# Reading a Minibinder Interface on a Thioredoxin-Like Protein, Residue by Residue

The surface covered here is a shallow, mostly greasy patch made of loops and the edge of one helix, with acidic side chains along one border. It belongs to a thiol-disulfide isomerase/thioredoxin from Terriglobales. Structures and binding verdicts alike are computed, and none has been measured, so every outcome below is a prediction.

Target sequence: MASAQLTSPGTARTAPNFSRLDLNHNNIRLSSYRGKVVLLNFWATWCGPCLTEMPIFTAWQREYGSEKFQVIGVSMDDGAPEVIAATRKMKIDYRVFMGDAHLGIAYGGVLGLPVTFLTDRNDKIRARYDGAADPEGLRKDIETLLRMK

The binder is a three-helix minibinder of 84 residues.

Starting design: DRRRRKYRRYLRWIRFFERMFRAYREDGIFFRRYYRMFQEALEALLESLDGRRPAISEEQRKELLKRWQKLRREIERYYRERAQ

Computed backbone of the complex, before any changes:
Amino acid sequence: MASAQLTSPGTARTAPNFSRLDLNHNNIRLSSYRGKVVLLNFWATWCGPCLTEMPIFTAWQREYGSEKFQVIGVSMDDGAPEVIAATRKMKIDYRVFMGDAHLGIAYGGVLGLPVTFLTDRNDKIRARYDGAADPEGLRKDIETLLRMK
Amino acid sequence: DRRRRKYRRYLRWIRFFERMFRAYREDGIFFRRYYRMFQEALEALLESLDGRRPAISEEQRKELLKRWQKLRREIERYYRERAQ
């Protein structure tokens, strides 16, 4: 599926908060990223299209820096060891934590992968992408949100 | 080799849907929206198994299809019983 039109700030819902341990056992809390555009990506090690996207997100994290932009990966795998191995092999250096069905429910249901959410700087969900998004379109959406206050 | 990797991928998808269904059921949340989401996901995966070039053996495809149909019947029964 291609990029969707960004939801307006007036109708966008607030992203459900979470507080979890990432793969390095450090706490990751969504509310700590208020003021930044967040790309929240639900994925799994057995999802081919997911693996194709992740190096692109890594490059964007480096390009846009951490002051205004944050990629967060939510693994829907059964266990952490395979996820740790995969992220090391792919050299993914943005934060990843183990998700679950309840977090998927909070975000409106996650039954296919990948699913990507894009927030603005005020924690509002401005887009949801089901399936691998067109990188050019997603990049344009990120840059639009980065220009906003 | 490639066939085994692809078979395992499909199997992990089935297990993912099983985990999601089990959790949605345990949470006590019954919504027609979730029923439709499960049906659509199962149909999409079944369509991918019917490709013109089988990526997996016929035996593996039959086993996956049987497992999908069993899960589909379980989900349909659960939501039908609560649709009243």

On the target, W46, M76, A101, I105, L111 and L113 supply most of the apolar surface. D78 and E82 supply negative charge, and H102 offers a polar side chain. The binder covers this patch mainly with helix 1. Its W13, F16, M20 and Y24 make apolar contacts, while R12 forms a salt bridge with target E82 and R19 forms one with target D78. R9 and R19 also hydrogen-bond to the backbone of target W46 and M76. Helix 2 adds R33, M37 and F38 around target G108, G109 and L111.

Each variant below is compared with the template, meaning the best design so far.

## 1. F16P

The substitution F16P replaces an aromatic residue in the middle of helix 1 with proline, and it brings a large predicted loss. In the template, F16 lies against target W46, M76 and L111. With P16, the prediction settles on no trustworthy pose. The likely reason is that proline disrupts a helix when placed inside one. The template is unchanged.

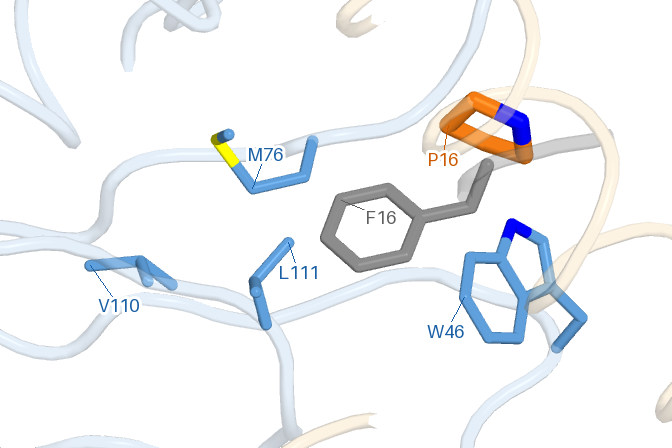
F16P, with the old side chain in gray, the new one in orange and target residues W46, M76, V110 and L111 in blue; the variant is laid onto the earlier design's pose. Here and below, any dashes link polar atoms that lie close in one sampled model; only those that persist from model to model count as bonds in the text.

## 2. F16W

F16W keeps an aromatic ring at the same position but enlarges it. This variant falls far behind the template in the prediction. F16 touches target W46, M76 and L111, whereas W16 comes with no reliable pose at all. Tryptophan is bulkier than phenylalanine, so it may simply be too large for this spot. The template stays as it was.

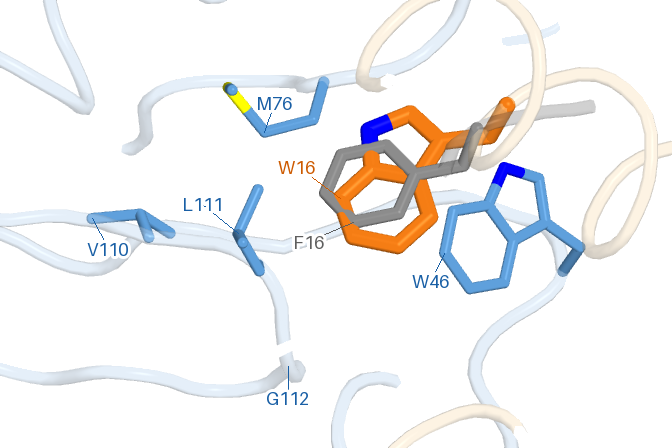
F16W beside target residues W46, M76, V110, L111 and G112.

## 3. D27P

D27P changes a residue near the end of helix 1, and it is expected to hurt badly. D27 has no steady contact with the target, so no lost contact explains the result. The variant has no dependable pose either. Proline's poor fit within a helix is a plausible cause, acting through the binder's own shape. The substitution is dropped.

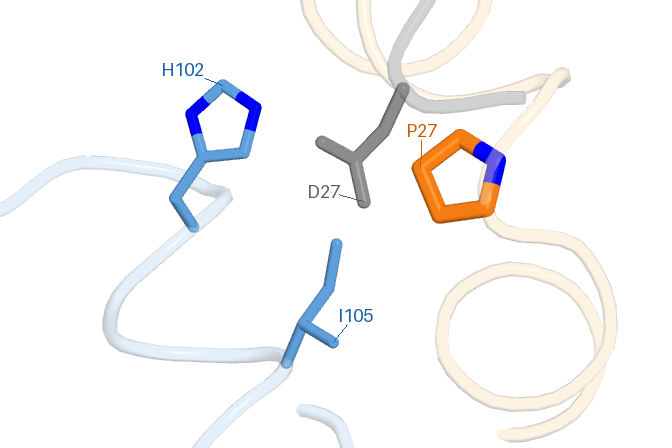
D27P near target residues H102 and I105, with the variant laid onto the earlier design's pose.

## 4. M20R

M20R exchanges a flexible apolar side chain in helix 1 for a positively charged one, at the price of a large predicted loss. M20 rests on target M76, A101 and L111, all apolar. Once R20 is in place, the modelled complex is too uncertain to read contacts from. Burying a charge against such greasy neighbors is probably costly. The template carries on with M20.

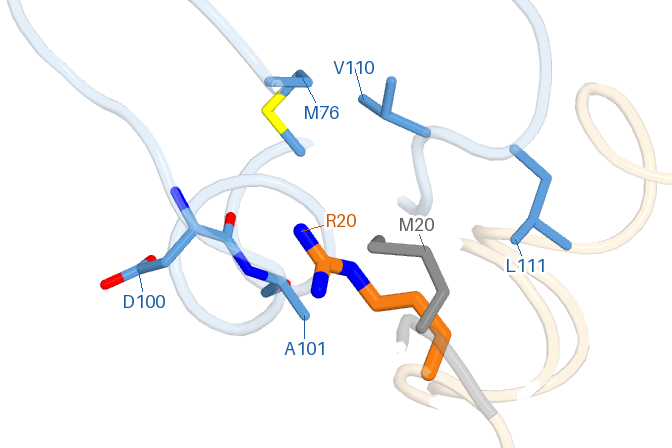
M20R beside target residues M76, D100, A101, V110 and L111, with the variant laid onto the earlier design's pose.

## 5. F16I/R33S

This variant joins F16I in helix 1 to R33S in helix 2, and it comes out far behind in the prediction. In the template, F16 covers target W46, M76 and L111, and R33 hydrogen-bonds to the backbone of target G108. Neither new residue has a contact that can be trusted, because the pose itself is in doubt. Isoleucine is smaller than phenylalanine and lacks its ring, which may weaken the apolar contact, but the pair cannot show which substitution matters more. Neither is kept.

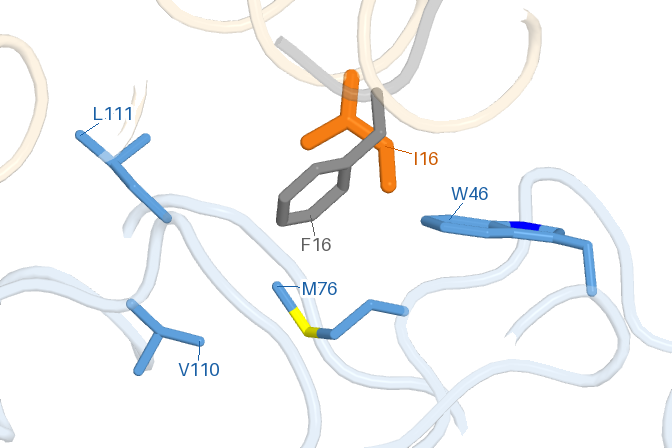
F16I beside target residues W46, M76, V110 and L111, with the variant laid onto the earlier design's pose.

## 6. D27E

D27E keeps the negative charge near the end of helix 1 and lengthens the side chain by one carbon. It yields a predicted gain and becomes the new template. D27 has no steady partner, while E27 hydrogen-bonds to target H102 and lies against H102 and I105. The extra length probably lets the acid reach the histidine. Elsewhere, binder R15 picks up a salt bridge with target D78.

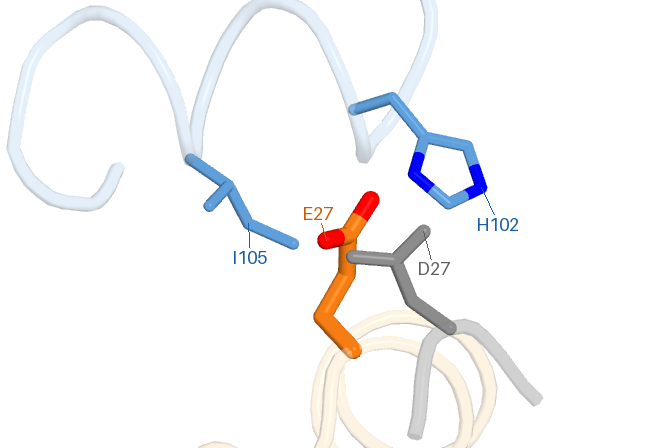
D27E beside target residues H102 and I105.

## 7. E81A

E81A removes a negative charge from helix 3, and the prediction hardly moves. Neither E81 nor A81 has a steady contact with the target. That fits a position away from the interface, where losing a side chain costs the modelled binding little. The variant is not carried forward.

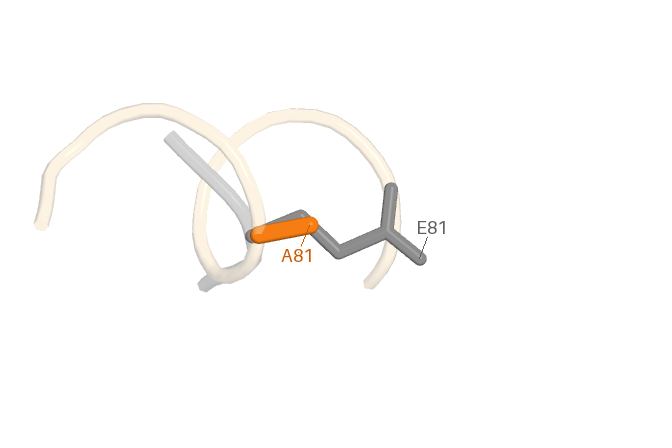
E81A, with no target residue close enough to be drawn.

## 8. R19Q/F38Y

Here R19Q in helix 1 is paired with F38Y in helix 2, and the variant is expected to hurt severely. R19 hydrogen-bonds to the backbone of target M76 and forms a salt bridge with target D78. Q19 keeps only a hydrogen bond to D78, while Y38 still rests on target L111 as F38 did. Glutamine has no charge to offer the aspartate, a likely part of the loss, though F38Y cannot be ruled out. New contacts from F16 to G112, and from Y24 to G109 and the backbone of V110, do not make up for it. The template remains.

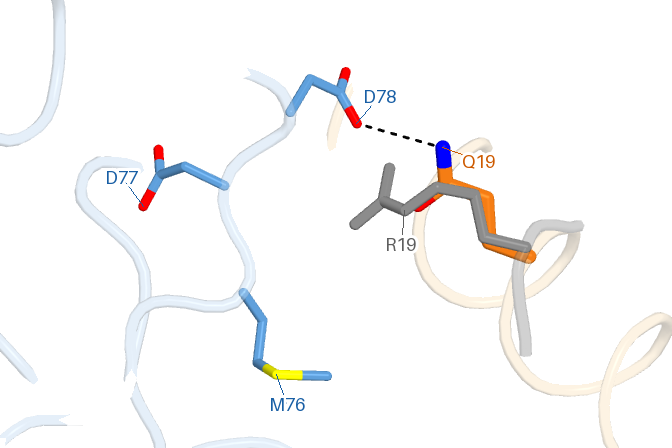
R19Q beside target residues M76, D77 and D78.

## 9. R9Y/F16L

R9Y, near the start of helix 1, is combined with F16L, and the variant shows a predicted loss. In this template, R9 only grazes target W46, and F16 spans W46, M76, L111 and L113. Y9 now sits firmly against W46, but L16 keeps only W46 and M76. Leucine's smaller, ringless side chain probably covers less of the patch, although the two effects are not separated. Binder A23 gains contact with A101 and H102, while M20 loses M76 and Y24 loses L111. Both substitutions are set aside.

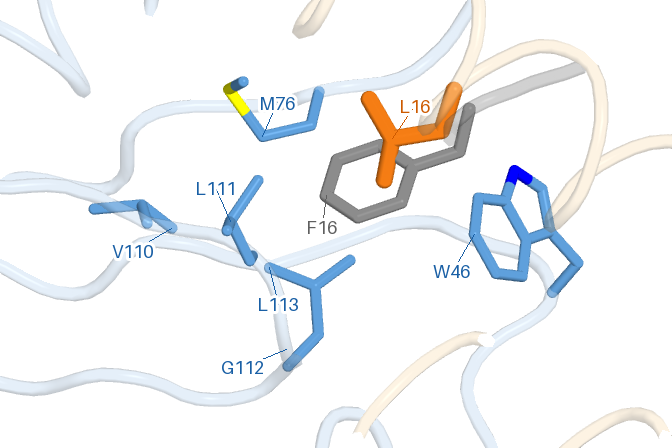
F16L beside target residues W46, M76, V110, L111, G112 and L113.

## 10. R22E/E76R

R22E in helix 1 and E76R in helix 3 swap charges in opposite directions, with essentially no predicted change. None of the four side chains, old or new, has a steady target contact. Binder A23 does come to rest on target H102, but that brings no visible benefit. Charge away from the contact surface seems to matter little here. The template is kept.

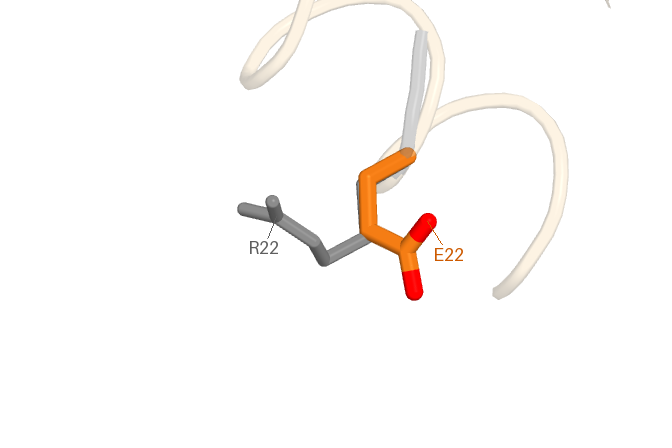
R22E, with no target residue close enough to be drawn.

## 11. F16R/R19K

F16R and R19K both alter the center of helix 1, and together they produce a large predicted loss. The template's F16 covers target W46, M76, L111 and L113, and R19 holds the M76 backbone and D78. In the variant the binder adopts a different pose, and neither R16 nor K19 keeps a steady contact. A charged residue is a poor match for the apolar surface under F16, which may be why the pose is abandoned. R19K cannot be judged separately, and the template stands.

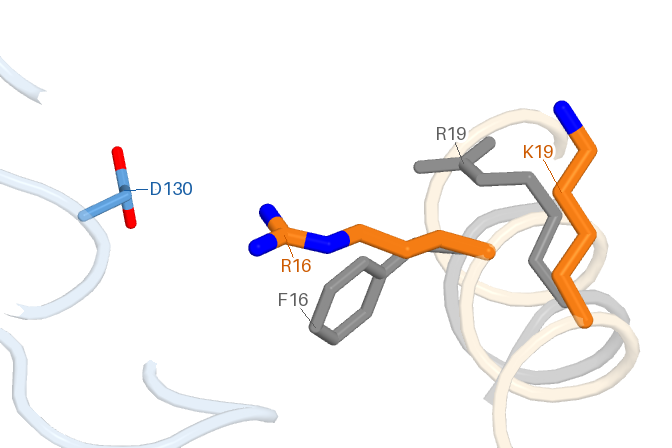
F16R and R19K near target residue D130, with the old binder laid onto the new pose.

## 12. R19G

R19G strips the side chain from position 19, and the variant comes out behind in the prediction. It is the only substitution made, so the loss belongs to it. R19's hydrogen bond to the M76 backbone and its salt bridge with D78 both vanish, leaving G19 with only a slight brush against target A101. Losing the charged side chain is the simplest explanation. M20 gains V110 but gives up M76, and A23 reaches H102. R19 stays in the template.

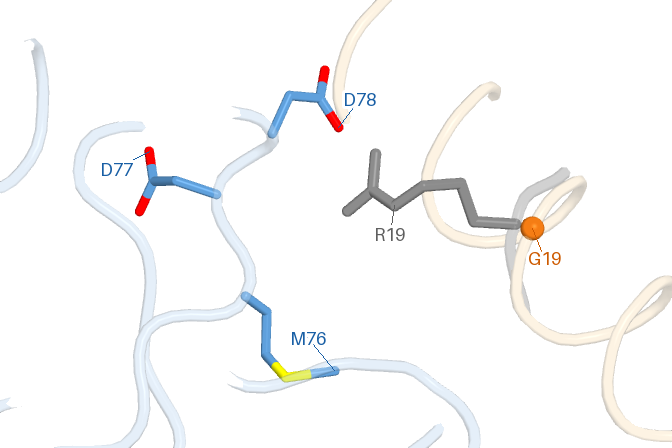
R19G beside target residues M76, D77 and D78.

## 13. A23T/E27F

A23T and E27F fall on the same helix, toward its end, and the pair is expected to hurt a great deal. In the template, A23 lightly touches target A101, H102 and I105, while E27 hydrogen-bonds to H102 and lies against H102 and I105. The pose shifts, and neither T23 nor F27 holds a steady contact. Phenylalanine's side chain cannot hydrogen-bond to the histidine as glutamate does, a probable factor, but A23T may share the blame. W13 also loses L113 and I29 loses I105, while Y34 gains G112. The template is unaltered.

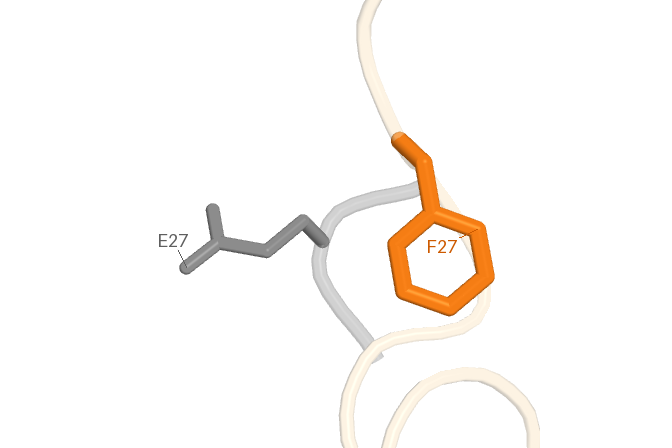
E27F, with the old binder laid onto the new pose and no target residue close enough to be drawn.

## 14. R12Y/E27H

R12Y and E27H each replace a charged residue in helix 1, and the variant suffers a large predicted loss. R12 lies against target W46 and forms a salt bridge with E82, while E27 serves H102 and I105. The model offers no convincing pose for the pair. Tyrosine could still meet W46, but it brings no positive charge for E82, which may contribute. The share due to each substitution is unknown, and both are rejected.

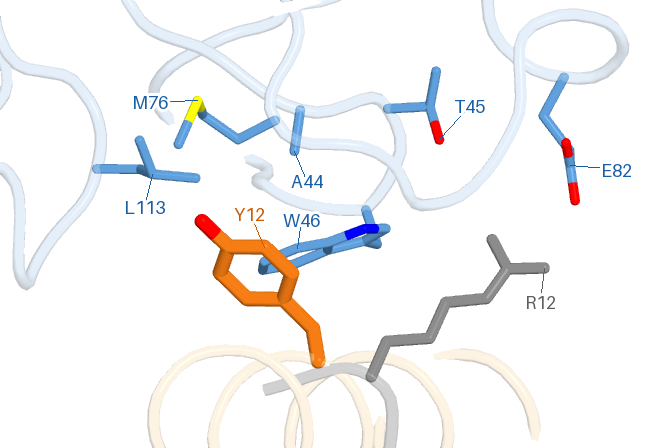
R12Y beside target residues A44, T45, W46, M76, E82 and L113, with the variant laid onto the earlier design's pose.

## 15. F16L/Y24R

F16L and Y24R remove two aromatic rings from helix 1, yet the prediction ends up about level with the template. The old contacts are gone: F16 had covered W46, M76, L111 and L113, and Y24 had covered I105 and L111, while L16 and R24 touch nothing steadily. The binder sits in a different pose, so these losses do not explain the unchanged outcome. Nor does it show that either substitution suits the original site. The template is retained.

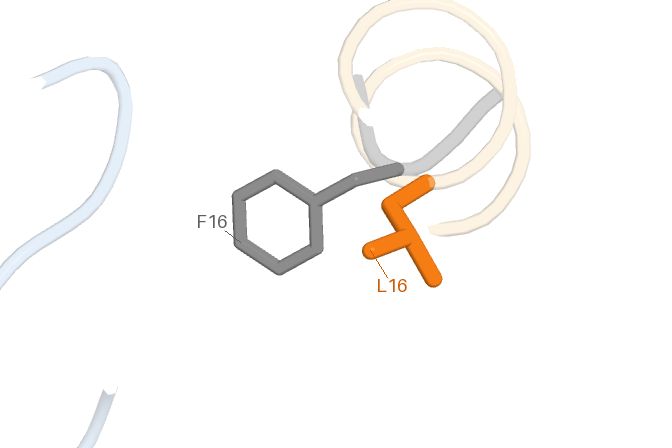
F16L, with the old binder laid onto the new pose and no target residue close enough to be drawn.

## 16. W13Y/Y24K

W13Y trims one aromatic residue of helix 1, and Y24K turns another into a charged one. The variant lands far behind in the prediction. W13 rests on target W46 and L113, and Y24 on I105 and L111. With Y13 and K24, no pose can be relied on. Lysine's charge fits poorly beside I105 and L111, a likely handicap, but the smaller ring at position 13 may also matter. Neither substitution is adopted.

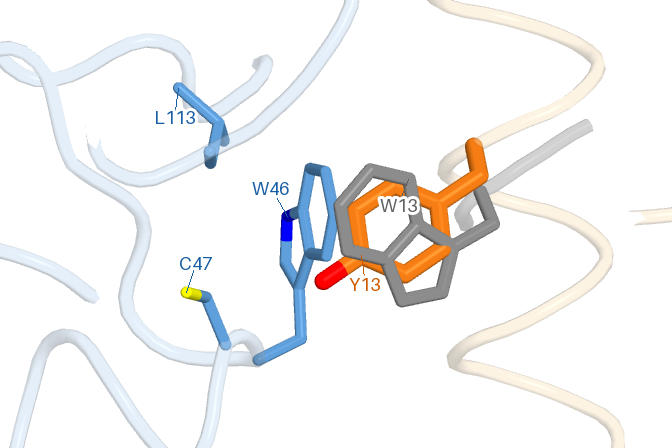
W13Y beside target residues W46, C47 and L113, with the variant laid onto the earlier design's pose.

## 17. R9N/R15Q

R9N and R15Q remove two positive charges from helix 1, and the result is a predicted gain, so both enter the template. R9 had only skimmed target W46, whereas N9 lies squarely against it. R15 gives up its salt bridge with D78, and Q15 finds no steady replacement, though R19 gains further contact with D78. The shorter, neutral asparagine may suit the tryptophan better than arginine did. Since the two arrive together, their separate contributions remain open.

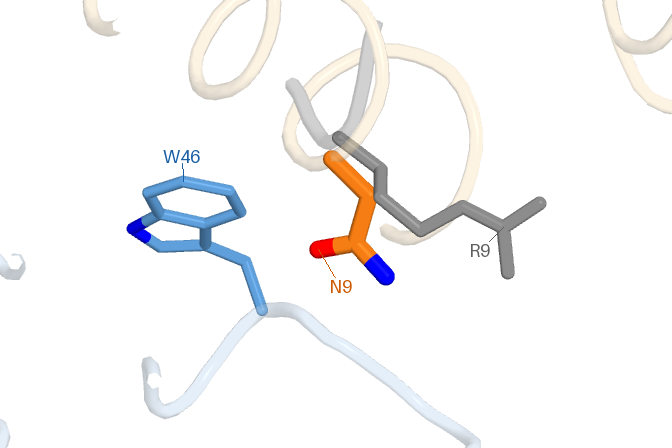
R9N beside target residue W46.

## 18. R12K/Y34D

R12K keeps a positive charge in helix 1, while Y34D puts a negative one in helix 2. Together they give a further predicted gain, and both are carried forward. R12 touches only W46 in this template; K12 keeps that contact and adds a salt bridge with target D78, a plausible source of benefit. Y34's faint contacts with G108, G109 and L111 disappear. A23 now meets A101 and H102, and E26 hydrogen-bonds to H102, while M20 loses M76, Y24 loses L111 and I29 loses I105. The gain cannot be divided between the two substitutions.

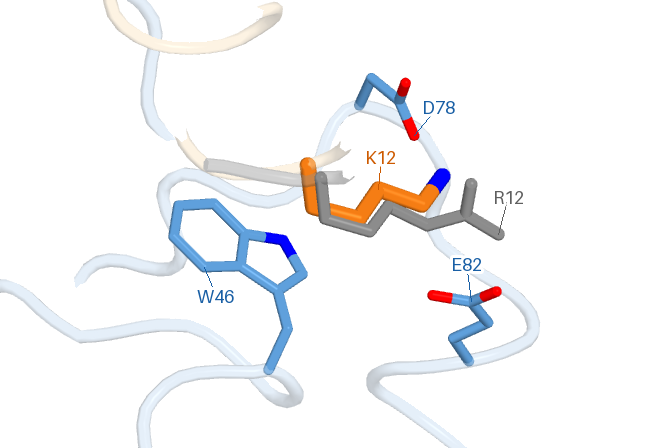
R12K beside target residues W46, D78 and E82.

## The final design and what this target wants

The best design overall carries D27E, R9N, R15Q, R12K and Y34D, and it shows a large predicted gain over the start.

Final design: DRRRRKYRNYLKWIQFFERMFRAYREEGIFFRRDYRMFQEALEALLESLDGRRPAISEEQRKELLKRWQKLRREIERYYRERAQ

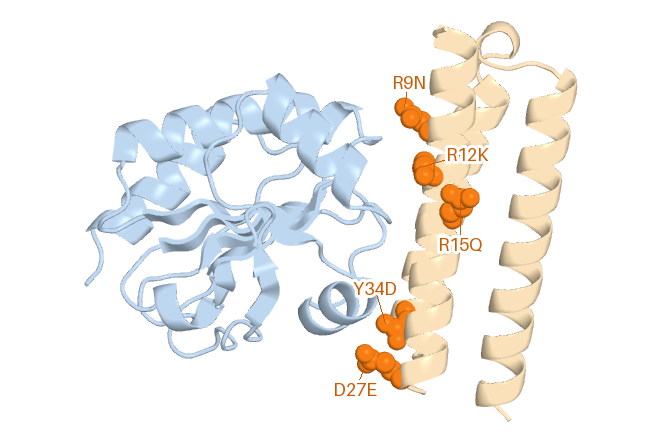
The whole final complex, with the target in pale blue, the binder in pale orange and the side chains that differ from the start shown as orange spheres.

The predictions favor an apolar core on helix 1. Phenylalanine at position 16 serves target W46, M76, L111 and L113. Proline and tryptophan there each lose heavily on their own; isoleucine, leucine and arginine were seen only in company, and none came out ahead. Position 20 wants an apolar side chain such as methionine against A101 and L111, since arginine alone is predicted to be very harmful. W13 and Y24 also cover apolar surface, but their replacements were never isolated, so their importance is less certain.

Around that core, the predictions favor charge matched to the target. R19 is the best supported case: it joins the M76 backbone and D78, and removing its side chain alone brings a predicted loss. A positive residue at position 12 suits the acidic border, and lysine appears in the best design, though its effect is not separated from that of Y34D. Glutamate at position 27 is a clear predicted improvement over aspartate, reaching H102 and I105. N9 lies well against W46, but its benefit is tied to R15Q.

What to avoid, on this evidence, is proline within helix 1, charge pressed into the apolar center, and the loss of R19's side chain. The substitutions tried at positions 22, 76 and 81, away from the contact surface, make little predicted difference.